User: One tyrosine stands out on the RPC9 subunit of RNA polymerase III from Guillardia theta: it sits on a helix, ringed by nonpolar neighbors, and offers a binder both an aromatic face and a polar group. I want to learn what a 70-residue minibinder needs in order to hold that surface. Here are the two chains.
Target, RPC9: MEILDDCDAVLCNAEVLELVKSIQLEASKSGFQRPEVAVLTTNQVIQYLESSNSCNVTPNEVQQLYGELAKFPPLDGQEPLKKKELLNIANFRPTTLVSLYSIIDHAEARFGDDRLEQMIALVEKILSAPPEVESEEMEQMEEEEAS
Starting binder: SRVLRVFMPRAYRDDVLDYAEQYLDNPGYFYDDDDDITDIFFVDDDGTLYFVFFEPDGTASVLILEFIDN

The two are predicted to dock like this:
């Protein structure tokens, strides 16, 4: 298959989930038989996205977040957030500086910790949180040690 | 653990249909009121999922969803 454009638009997890669910709904309405492999693979994608940190995030929330973060000022002489960095923020829903350091190249040099904390506040305000996981065994492992 | 890779390149309609034909056992087709194909979805031999949205200009947007091991 010859590719005309490497990637014209990049979908975030929330947009993929909404789109895949809408295609699945449309297929059920049409009554067309669908190959079992395609149905199973589509369900695996939905299950993956619904177990992710962005499972409750909506496309509208992502667009609101992009609007705030795209205009977020870097430190003098530094680069603003890149499209890939915005996408990873929307997909991972980072709530710690450590997570932001893994997502944003040279994050401290470009923004500084105070501005990165402001980004975290925006993420928590705009993007709907995943369900809380209440497991005494999992909480105990996280508090004491990771095996 | 698996990671989902997502990308959406553009391609020619006929190239996409020729590629999809290799997997005829698993494609789904959507049609408009004139029985023209508007969308397809299929899975290749590697388990990669494709959703294809055709445009009137003979091109398509190809949503590609691939699980990879990390």
């Amino acid at each position: 298959m010859e590719i005309l454009d490497d990637c014209d638009a990049v979908l975030c997890n929330a947009e993929v989930l909404e789109l895949v669910k809408s295609i699945q709904l449309e297929a059920s309405k049409s009554g067309f038989q669908r190959p079992e492999v395609a149905v199973l693979t589509t369900n695996q994608v939905i299950q993956y996205l619904e177990s992710s940190n962005s499972c409750n995030v909506t496309p509208n929330e992502v667009q609101q977040l992009y609007g705030e973060l795209a205009k977020f000022p870097p430190l003098d002489g530094q680069e603003p957030l890149k499209k890939k960095e915005l996408l990873n923020i929307a997909n991972f829903r980072p709530t710690t500086l450590v997570s932001l350091y893994s997502i944003i190249d040279h994050a401290e040099a470009r923004f500084g910790d105070d501005r990165l904390e402001q980004m975290i506040a925006l993420v928590e305000k705009i993007l709907s949180a995943p369900p809380e996981v209440e497991s005494e065994e999992m909480e105990q492992m996280e508090e004491e040690e990771a095996s | 653990s698996r990671v989902l890779r997502v990308f959406m390149p553009r391609a020619y309609r006929d190239d996409v249909l020729d590629y999809a034909e290799q997997y005829l056992d698993n494609p789904g087709y959507f049609y408009d009121d004139d029985d023209d194909i508007t969308d397809i979805f299929f899975v290749d031999d590697d388990g990669t999922l494709y959703f294809v949205f055709f445009e009137p200009d003979g091109t398509a947007s190809v949503l590609i969803l691939e699980f990879i091991d990390n």

Advisor: That residue is the target's Tyr48. Every structure and every verdict here comes from computation, not from a measurement, so whether any of these designs really binds is unknown.

In the starting model, the binder's Leu4 lies against the target's Val45, Tyr48 and Leu49, and its backbone hydrogen-bonds to Tyr48. The binder's Phe67 covers Gln44, Val45 and Tyr48. Further along, binder Phe30, Phe51 and Phe53 meet a nonpolar helix face around the target's Leu19, Val20 and Ile23, while binder Val43 and Leu49 reach Val37, Ala38, Thr41 and Thr42. The target's first residues, Met1 to Asp5, touch the binder's Pro9 to Val16. Acidic residues are common on this target, so charge matters too.

User: Start with strand 5 of the binder, where Phe51 meets the target's Val20 and Ile23. What does F51Y do?

Advisor: This replacement is predicted to be deleterious, by a plain margin. Tyr51 still touches the target's Ile23 but loses Val20, and the binder's Met8 also lets go of Leu11. The likely cause is the added hydroxyl, which brings polarity to a nonpolar patch without gaining a polar partner in this model. The parent sequence keeps Phe51.

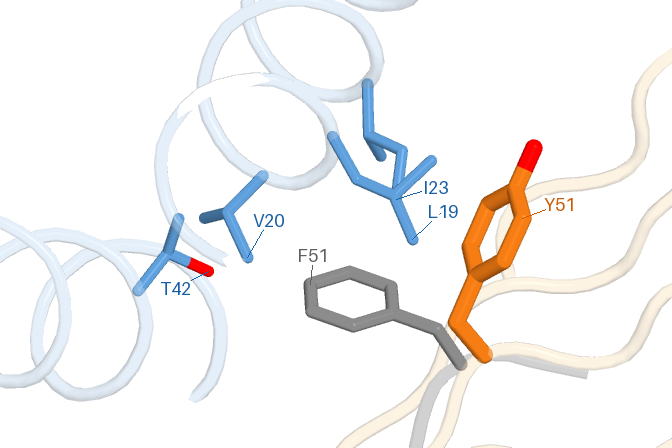
Close-up of F51Y, with the old side chain gray, the new one orange, and the target's Leu19, Val20, Ile23 and Thr42 blue. Here and below, any dashes link polar atoms that lie close in one sampled model; a bond that most other predictions lack is treated as absent in the text.

User: Next, three at once: D15V + V43T + L49H. Asp15 is on helix 1 near the target's Glu2, Val43 touches Val37, Ala38 and Thr41, and Leu49 touches Thr41 and Thr42.

Advisor: The trio comes out far behind in the prediction, and the model can no longer place the binder dependably. D15V removes a repulsion between two acids, yet that doesn't rescue the set. The other two replacements put polar side chains where nonpolar ones sat, a plausible source of the loss, though the trial can't divide the blame. All three are dropped.

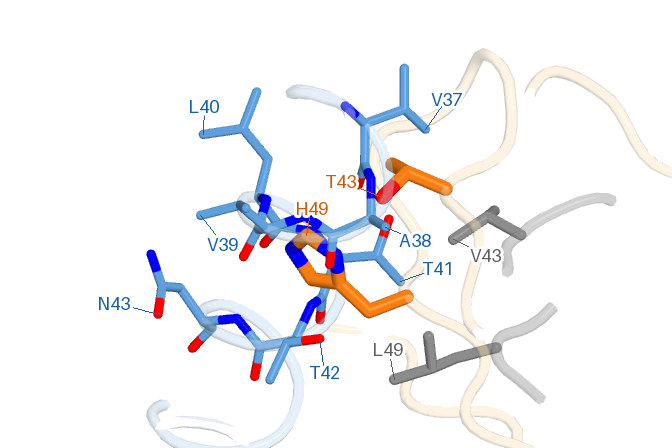
Close-up of L49H and V43T, laid onto the earlier design's pose, with the target's Val37, Ala38, Val39, Leu40, Thr41, Thr42 and Asn43.

User: Pro9 sits in a binder loop against the target's Ile3. What about P9Y?

Advisor: It is computed to be unfavorable, again by a plain margin. Proline makes a small nonpolar contact with Ile3; with tyrosine there, the model has no dependable placement to read contacts from. One inference is that the much larger side chain doesn't suit this spot. The parent sequence still has Pro9.

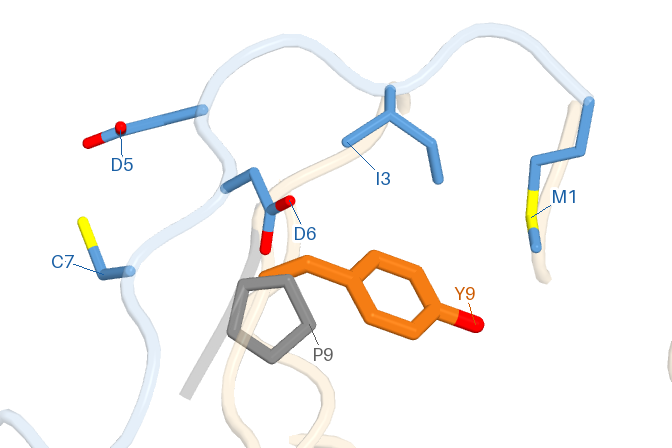
Close-up of P9Y with the target's Met1, Ile3, Asp5, Asp6 and Cys7.

User: Now Y12F + F51A + L65K. Tyr12 touches the target's Leu4, Phe51 touches Val20 and Ile23, and Leu65 lies between Val16 and Val45.

Advisor: Predicted affinity falls sharply, and the modelled complex loses its reliable pose. F51A strips away most of a nonpolar side chain, and L65K brings a positive charge to two valines. Either could plausibly hurt, but they arrive together with Y12F, so no single replacement can be held responsible. None is kept.

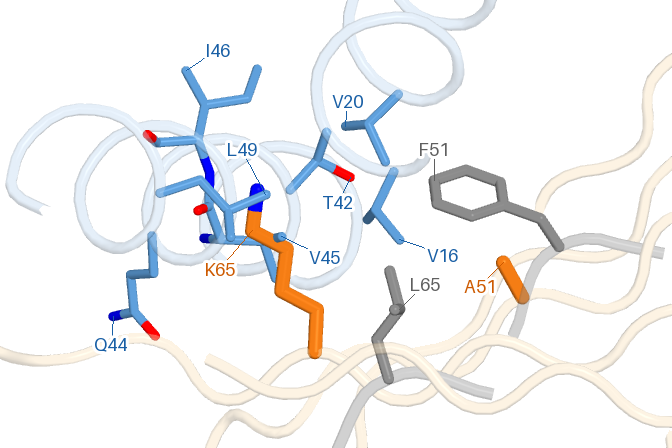
Close-up of L65K and F51A, laid onto the earlier design's pose, with the target's Val16, Val20, Thr42, Gln44, Val45, Ile46 and Leu49.

User: Val6, on strand 1, touches the target's Val16. Does V6I change anything?

Advisor: Yes, it is predicted to be beneficial, by a plain margin. The contact partner stays the same: Ile6 rests on Val16 just as Val6 did. Isoleucine is slightly larger and equally nonpolar, so it probably covers that valine a little better. V6I joins the parent sequence.

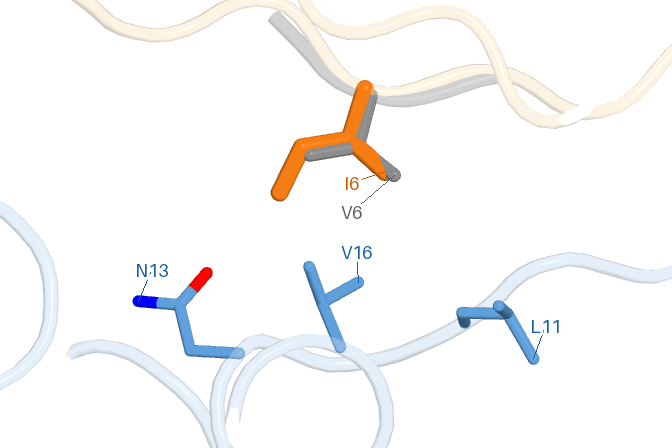
Close-up of V6I with the target's Leu11, Asn13 and Val16.

User: With Ile6 in place, consider V3H + F41L + T48V. Val3 only grazes the target's Tyr48, Phe41 touches Arg34 and Ala38, and Thr48 has no lasting contact with the target.

Advisor: Together they come out ahead in the prediction, plainly so. His3 now meets the target's Glu144, Leu41 keeps Ala38 but gives up Arg34, and Val48 still touches nothing on the target. Binder Asp39 also ends up near the target's Glu26, an unhelpful pairing of like charges that evidently doesn't cancel the gain. A histidine beside an acid is a reasonable match, but the trial doesn't show which replacement matters. All three are carried forward.

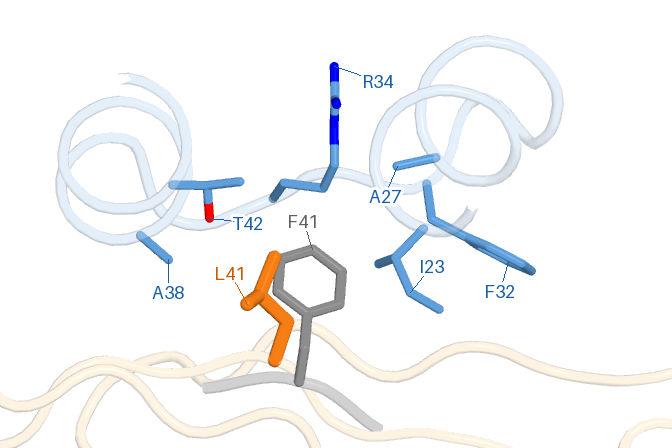
Close-up of F41L with the target's Ile23, Ala27, Phe32, Arg34, Ala38 and Thr42.

User: Back to the tyrosine we began with. What happens with L4V, right where Leu4 meets Val45, Tyr48 and Leu49?

Advisor: L4V is predicted to be strongly deleterious. The parent sequence has three side-chain contacts here plus a backbone hydrogen bond to Tyr48; the variant has no trustworthy pose at all. Valine is still nonpolar but shorter, so the likely lesson is that this pocket needs leucine's reach. Leu4 stays.

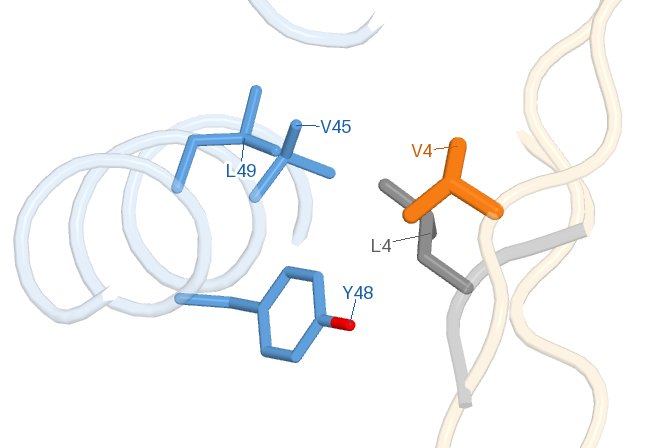
Close-up of L4V with the target's Val45, Tyr48 and Leu49.

User: And L4D at the same position?

Advisor: Predicted affinity drops by a large margin here too, and once more the binder can't be placed with confidence. Aspartate is both short and charged, a poor match for Val45 and Leu49. Taken with L4V, this suggests that position 4 needs a side chain that is nonpolar and long enough. Leu4 is retained.

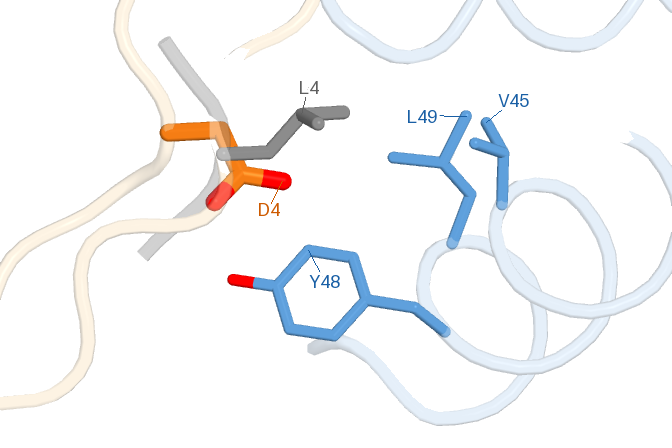
Close-up of L4D with the target's Val45, Tyr48 and Leu49.

User: Try the aromatic positions: F30Y + L65W + F67M. In the current parent sequence Phe30 touches Ile23 and Ala27, Leu65 touches Val16 and Val45, and Phe67 touches Gln44, Val45 and Tyr48.

Advisor: This trial is computed to be highly unfavorable, and the pose becomes unreliable. All three side chains remain largely nonpolar, so lost greasiness is not an obvious explanation; a change of size or shape at a crowded contact is more plausible. Which of the three does the damage stays open. The parent sequence is unchanged.

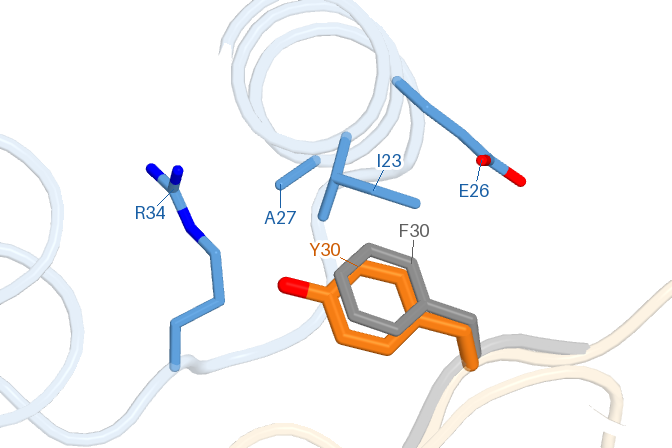
Close-up of F30Y, laid onto the earlier design's pose, with the target's Ile23, Glu26, Ala27 and Arg34.

User: What about A11Y + D15S + F53R? Ala11 touches the target's Met1, Asp15 sits near Glu2, and Phe53 rests on Leu19 and Ile23.

Advisor: The combination comes out behind in the prediction, by a plain margin. Tyr11 gains ground, touching Met1, Glu2 and Ile3, and Ser15 ends the clash of charges with Glu2. Arg53, however, has only a faint contact with Leu19 and none with Ile23, while neighboring Phe51 trades Val20 for Leu19. A charged side chain on this nonpolar patch is the likeliest weak point, though the trial doesn't isolate it. Nothing is kept.

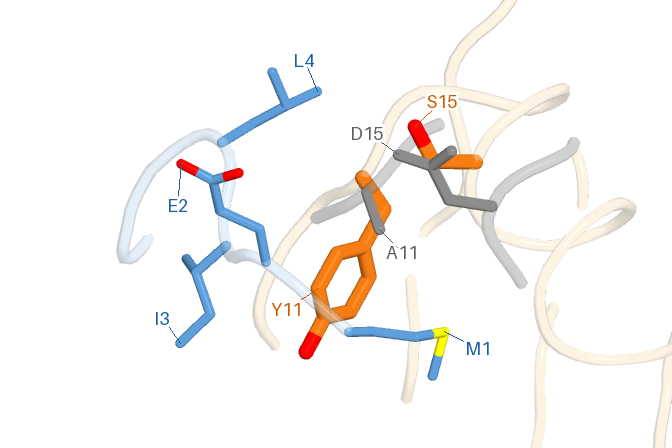
Close-up of A11Y and D15S with the target's Met1, Glu2, Ile3 and Leu4.

User: Now I6V + F7R + D39L. Ile6 touches Val16, Phe7 lightly meets Asp8, and Asp39 lies near Glu26.

Advisor: Predicted affinity falls by a large margin, with no dependable pose left. On charge alone, F7R near an acid and D39L away from one both look sensible, so the contacts don't explain the size of the loss. I6V does undo a replacement that was favored on its own. The parent sequence keeps Ile6, Phe7 and Asp39.

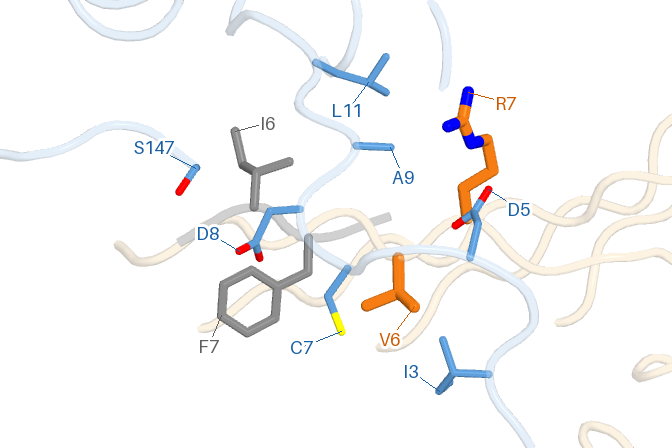
Close-up of I6V and F7R, laid onto the earlier design's pose, with the target's Ile3, Asp5, Cys7, Asp8, Ala9, Leu11 and Ser147.

User: Take Phe67 alone, on strand 6 over Gln44, Val45 and Tyr48. What does F67A do?

Advisor: It is predicted to be severely deleterious. Alanine removes the whole ring, and the model loses its grip on where the binder sits. The simplest inference is that the nonpolar bulk at position 67 helps hold the complex together. Phe67 stays.

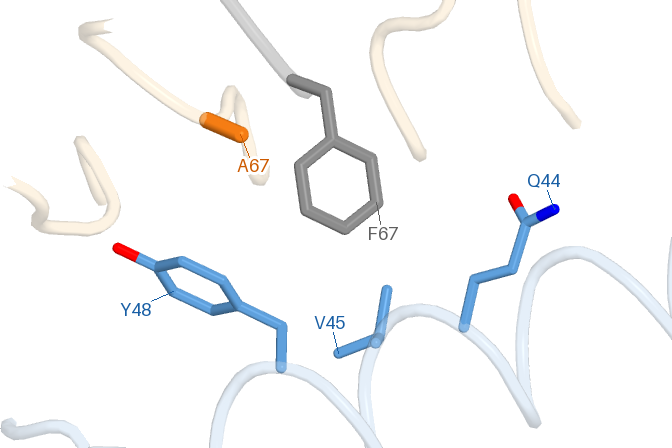
Close-up of F67A with the target's Gln44, Val45 and Tyr48.

User: Then H3I + Q22D + V48T. His3 meets Glu144, while Gln22 and Val48 have no lasting contact with the target.

Advisor: This set is computed to be unfavorable, by a plain margin. Ile3 abandons Glu144 for a slight touch on Tyr48, and positions 22 and 48 still contact nothing. Asp39 no longer crowds Glu26, which ought to help, yet the prediction still worsens. Losing histidine's polar match to Glu144 may contribute, but three replacements are mixed here. All are dropped.

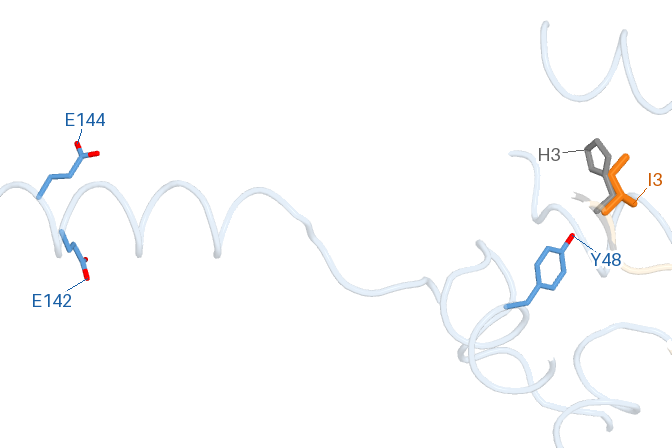
Close-up of H3I with the target's Tyr48, Glu142 and Glu144.

User: Is methionine at position 67 any different when F67M is made by itself?

Advisor: It still comes out far behind in the prediction, though this time the contacts can be read. Met67 holds Val45 and Tyr48 but loses Gln44, and binder Leu65 lets go of Val45. Methionine is nonpolar and fairly large, so bulk alone seems not to be enough; the flat aromatic ring probably matters. Phe67 remains.

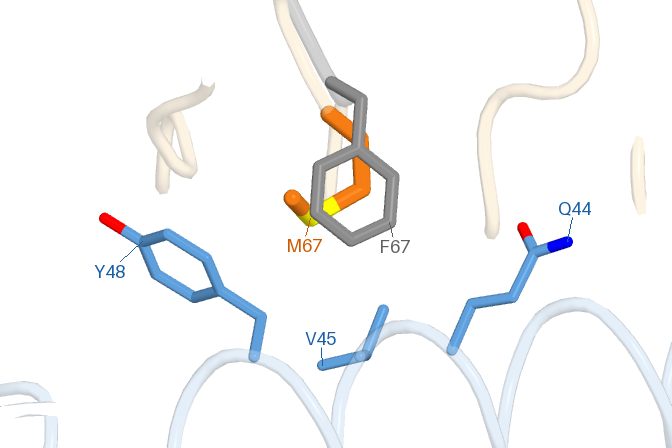
Close-up of F67M with the target's Gln44, Val45 and Tyr48.

User: Phe54 is on strand 5 and has no steady contact with the target. What does F54P do?

Advisor: F54P is predicted to be beneficial, plainly so, although Pro54 doesn't touch the target either. Elsewhere, binder Phe7 gains Ile3 and Asp6, and Leu24 gains Pro35, while Phe30 loses Ile23 and Ala27. The contacts shift both ways and don't explain the result directly. The parent sequence now carries Pro54.

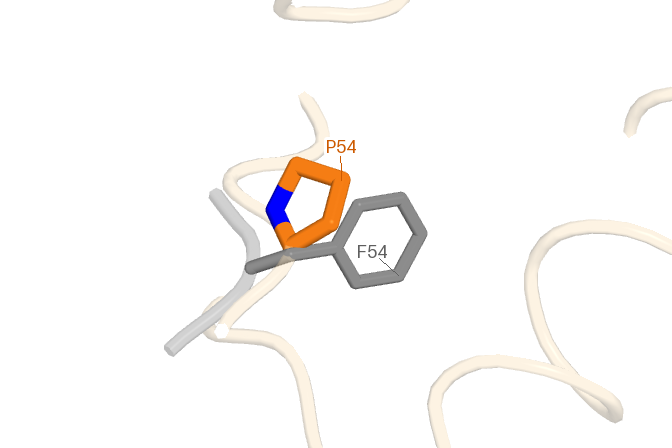
Close-up of F54P, where no target residue is close enough to be drawn.

User: With Pro54 in place, what about M8I + P27V + D39L? Met8 touches Leu11, Pro27 has no steady contact, and Asp39 is near Glu26.

Advisor: The outcome is a large predicted loss, and the binder's placement is no longer reliable. Met8 and Ile8 are both nonpolar, and D39L removes a repulsion, so simple chemistry doesn't account for it. The trial can't say which replacement is at fault. None is adopted.

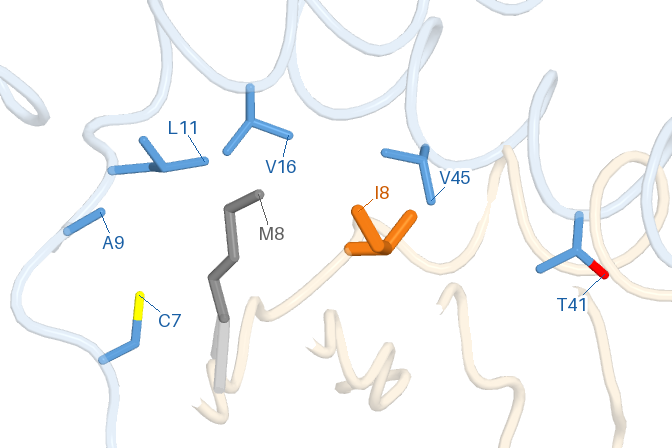
Close-up of M8I, laid onto the earlier design's pose, with the target's Cys7, Ala9, Leu11, Val16, Thr41 and Val45.

User: Next, F7H + F30R + L63K. Phe7 touches Ile3 and Asp6, Phe30 currently has no lasting contact, and Leu63 brushes Leu11, Leu19 and Val20.

Advisor: These are predicted to be strongly deleterious as a group, and no steady pose survives. L63K sets a charge beside three leucine and valine side chains, and F7H gives up nonpolar surface near Ile3. Both fit a loss, but neither is tested alone. The parent sequence stands.

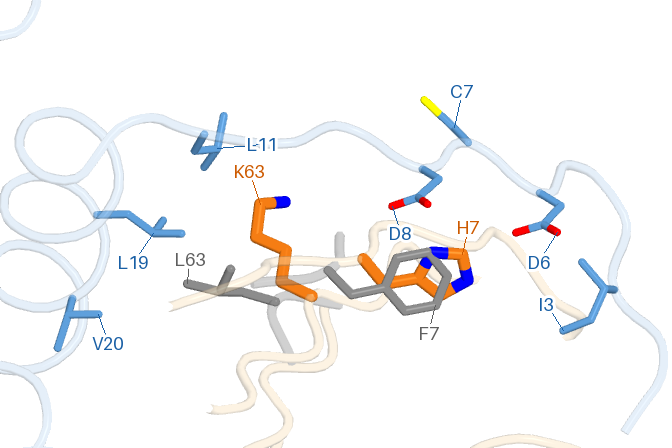
Close-up of F7H and L63K with the target's Ile3, Asp6, Cys7, Asp8, Leu11, Leu19 and Val20.

User: Finally for this round, A11M + D39V + F51Y. Ala11 touches Met1, Asp39 sits near Glu26, and Phe51 now touches Val20, Ile23 and Thr42.

Advisor: Predicted affinity rises, by a plain margin. Met11 reaches Ile3 as well as Met1. Val39 leaves the acid behind and touches Ile23. Tyr51 keeps Val20 and Ile23 and forms a hydrogen bond to Thr42, a partner it lacks when F51Y is tried alone in the starting design. That may be why tyrosine is tolerated here, but the gain belongs to the set. All three enter the parent sequence.

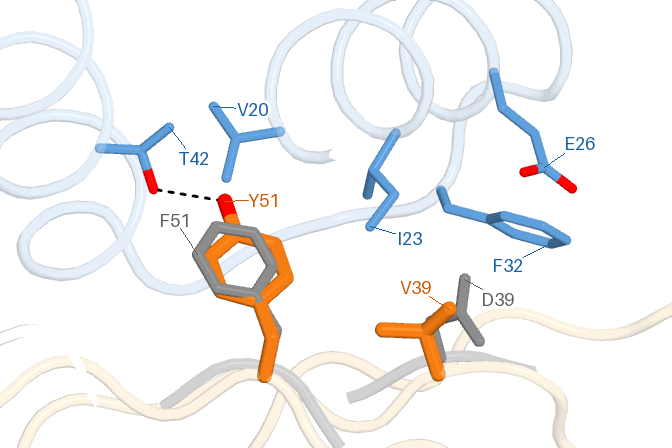
Close-up of F51Y and D39V with the target's Val20, Ile23, Glu26, Phe32 and Thr42.

User: Which design is best overall, and what does it carry?

Advisor: The best is this last parent sequence, with V3H, V6I, A11M, D39V, F41L, T48V, F51Y and F54P. It is predicted to be far better than the start, and its modelled interface is confident. Binder Arg10 also forms a salt bridge with the target's Asp8.
Final binder: SRHLRIFMPRMYRDDVLDYAEQYLDNPGYFYDDDDDITVILFVDDDGVLYYVFPEPDGTASVLILEFIDN

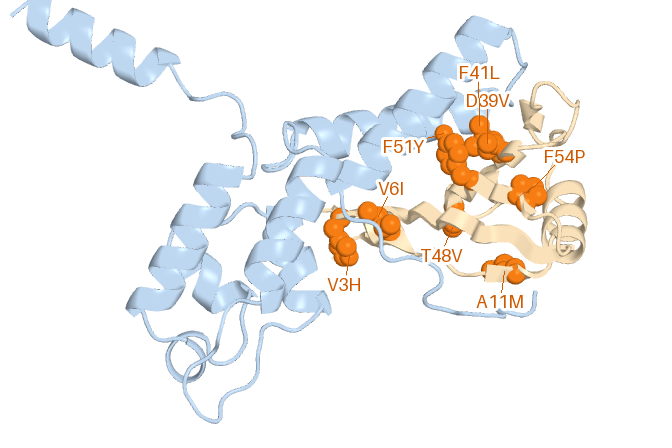
The whole final complex, with the target pale blue, the binder pale orange, and the side chains that differ from the start shown as orange spheres.

User: So what does this target want from a binder?

Advisor: The predictions favor a nonpolar core around Tyr48. Position 4 needs leucine: valine and aspartate both fail badly there. Position 67 needs phenylalanine, since alanine and methionine each bring a large predicted loss on their own. Position 6 does better with isoleucine than valine against Val16, and proline at 9 is preferred to tyrosine beside Ile3.

Other lessons are less certain because replacements came together. Nonpolar side chains look right at 43, 49, 53, 63 and 65; sets that put polar or charged groups there all lose. Swapping one nonpolar side chain for another isn't automatically safe either, as the set containing L65W shows. At 51, tyrosine loses alone but belongs to a winning set in which it hydrogen-bonds to Thr42, so its value seems to depend on its surroundings.

Near the target's acids, avoid adding more negative charge. Histidine at 3 and valine at 39 both sit in favored sets, but sets with leucine at 39 lose heavily, so removing a repulsion is no guarantee. And F54P is a reminder that a position with no target contact can still shift the prediction.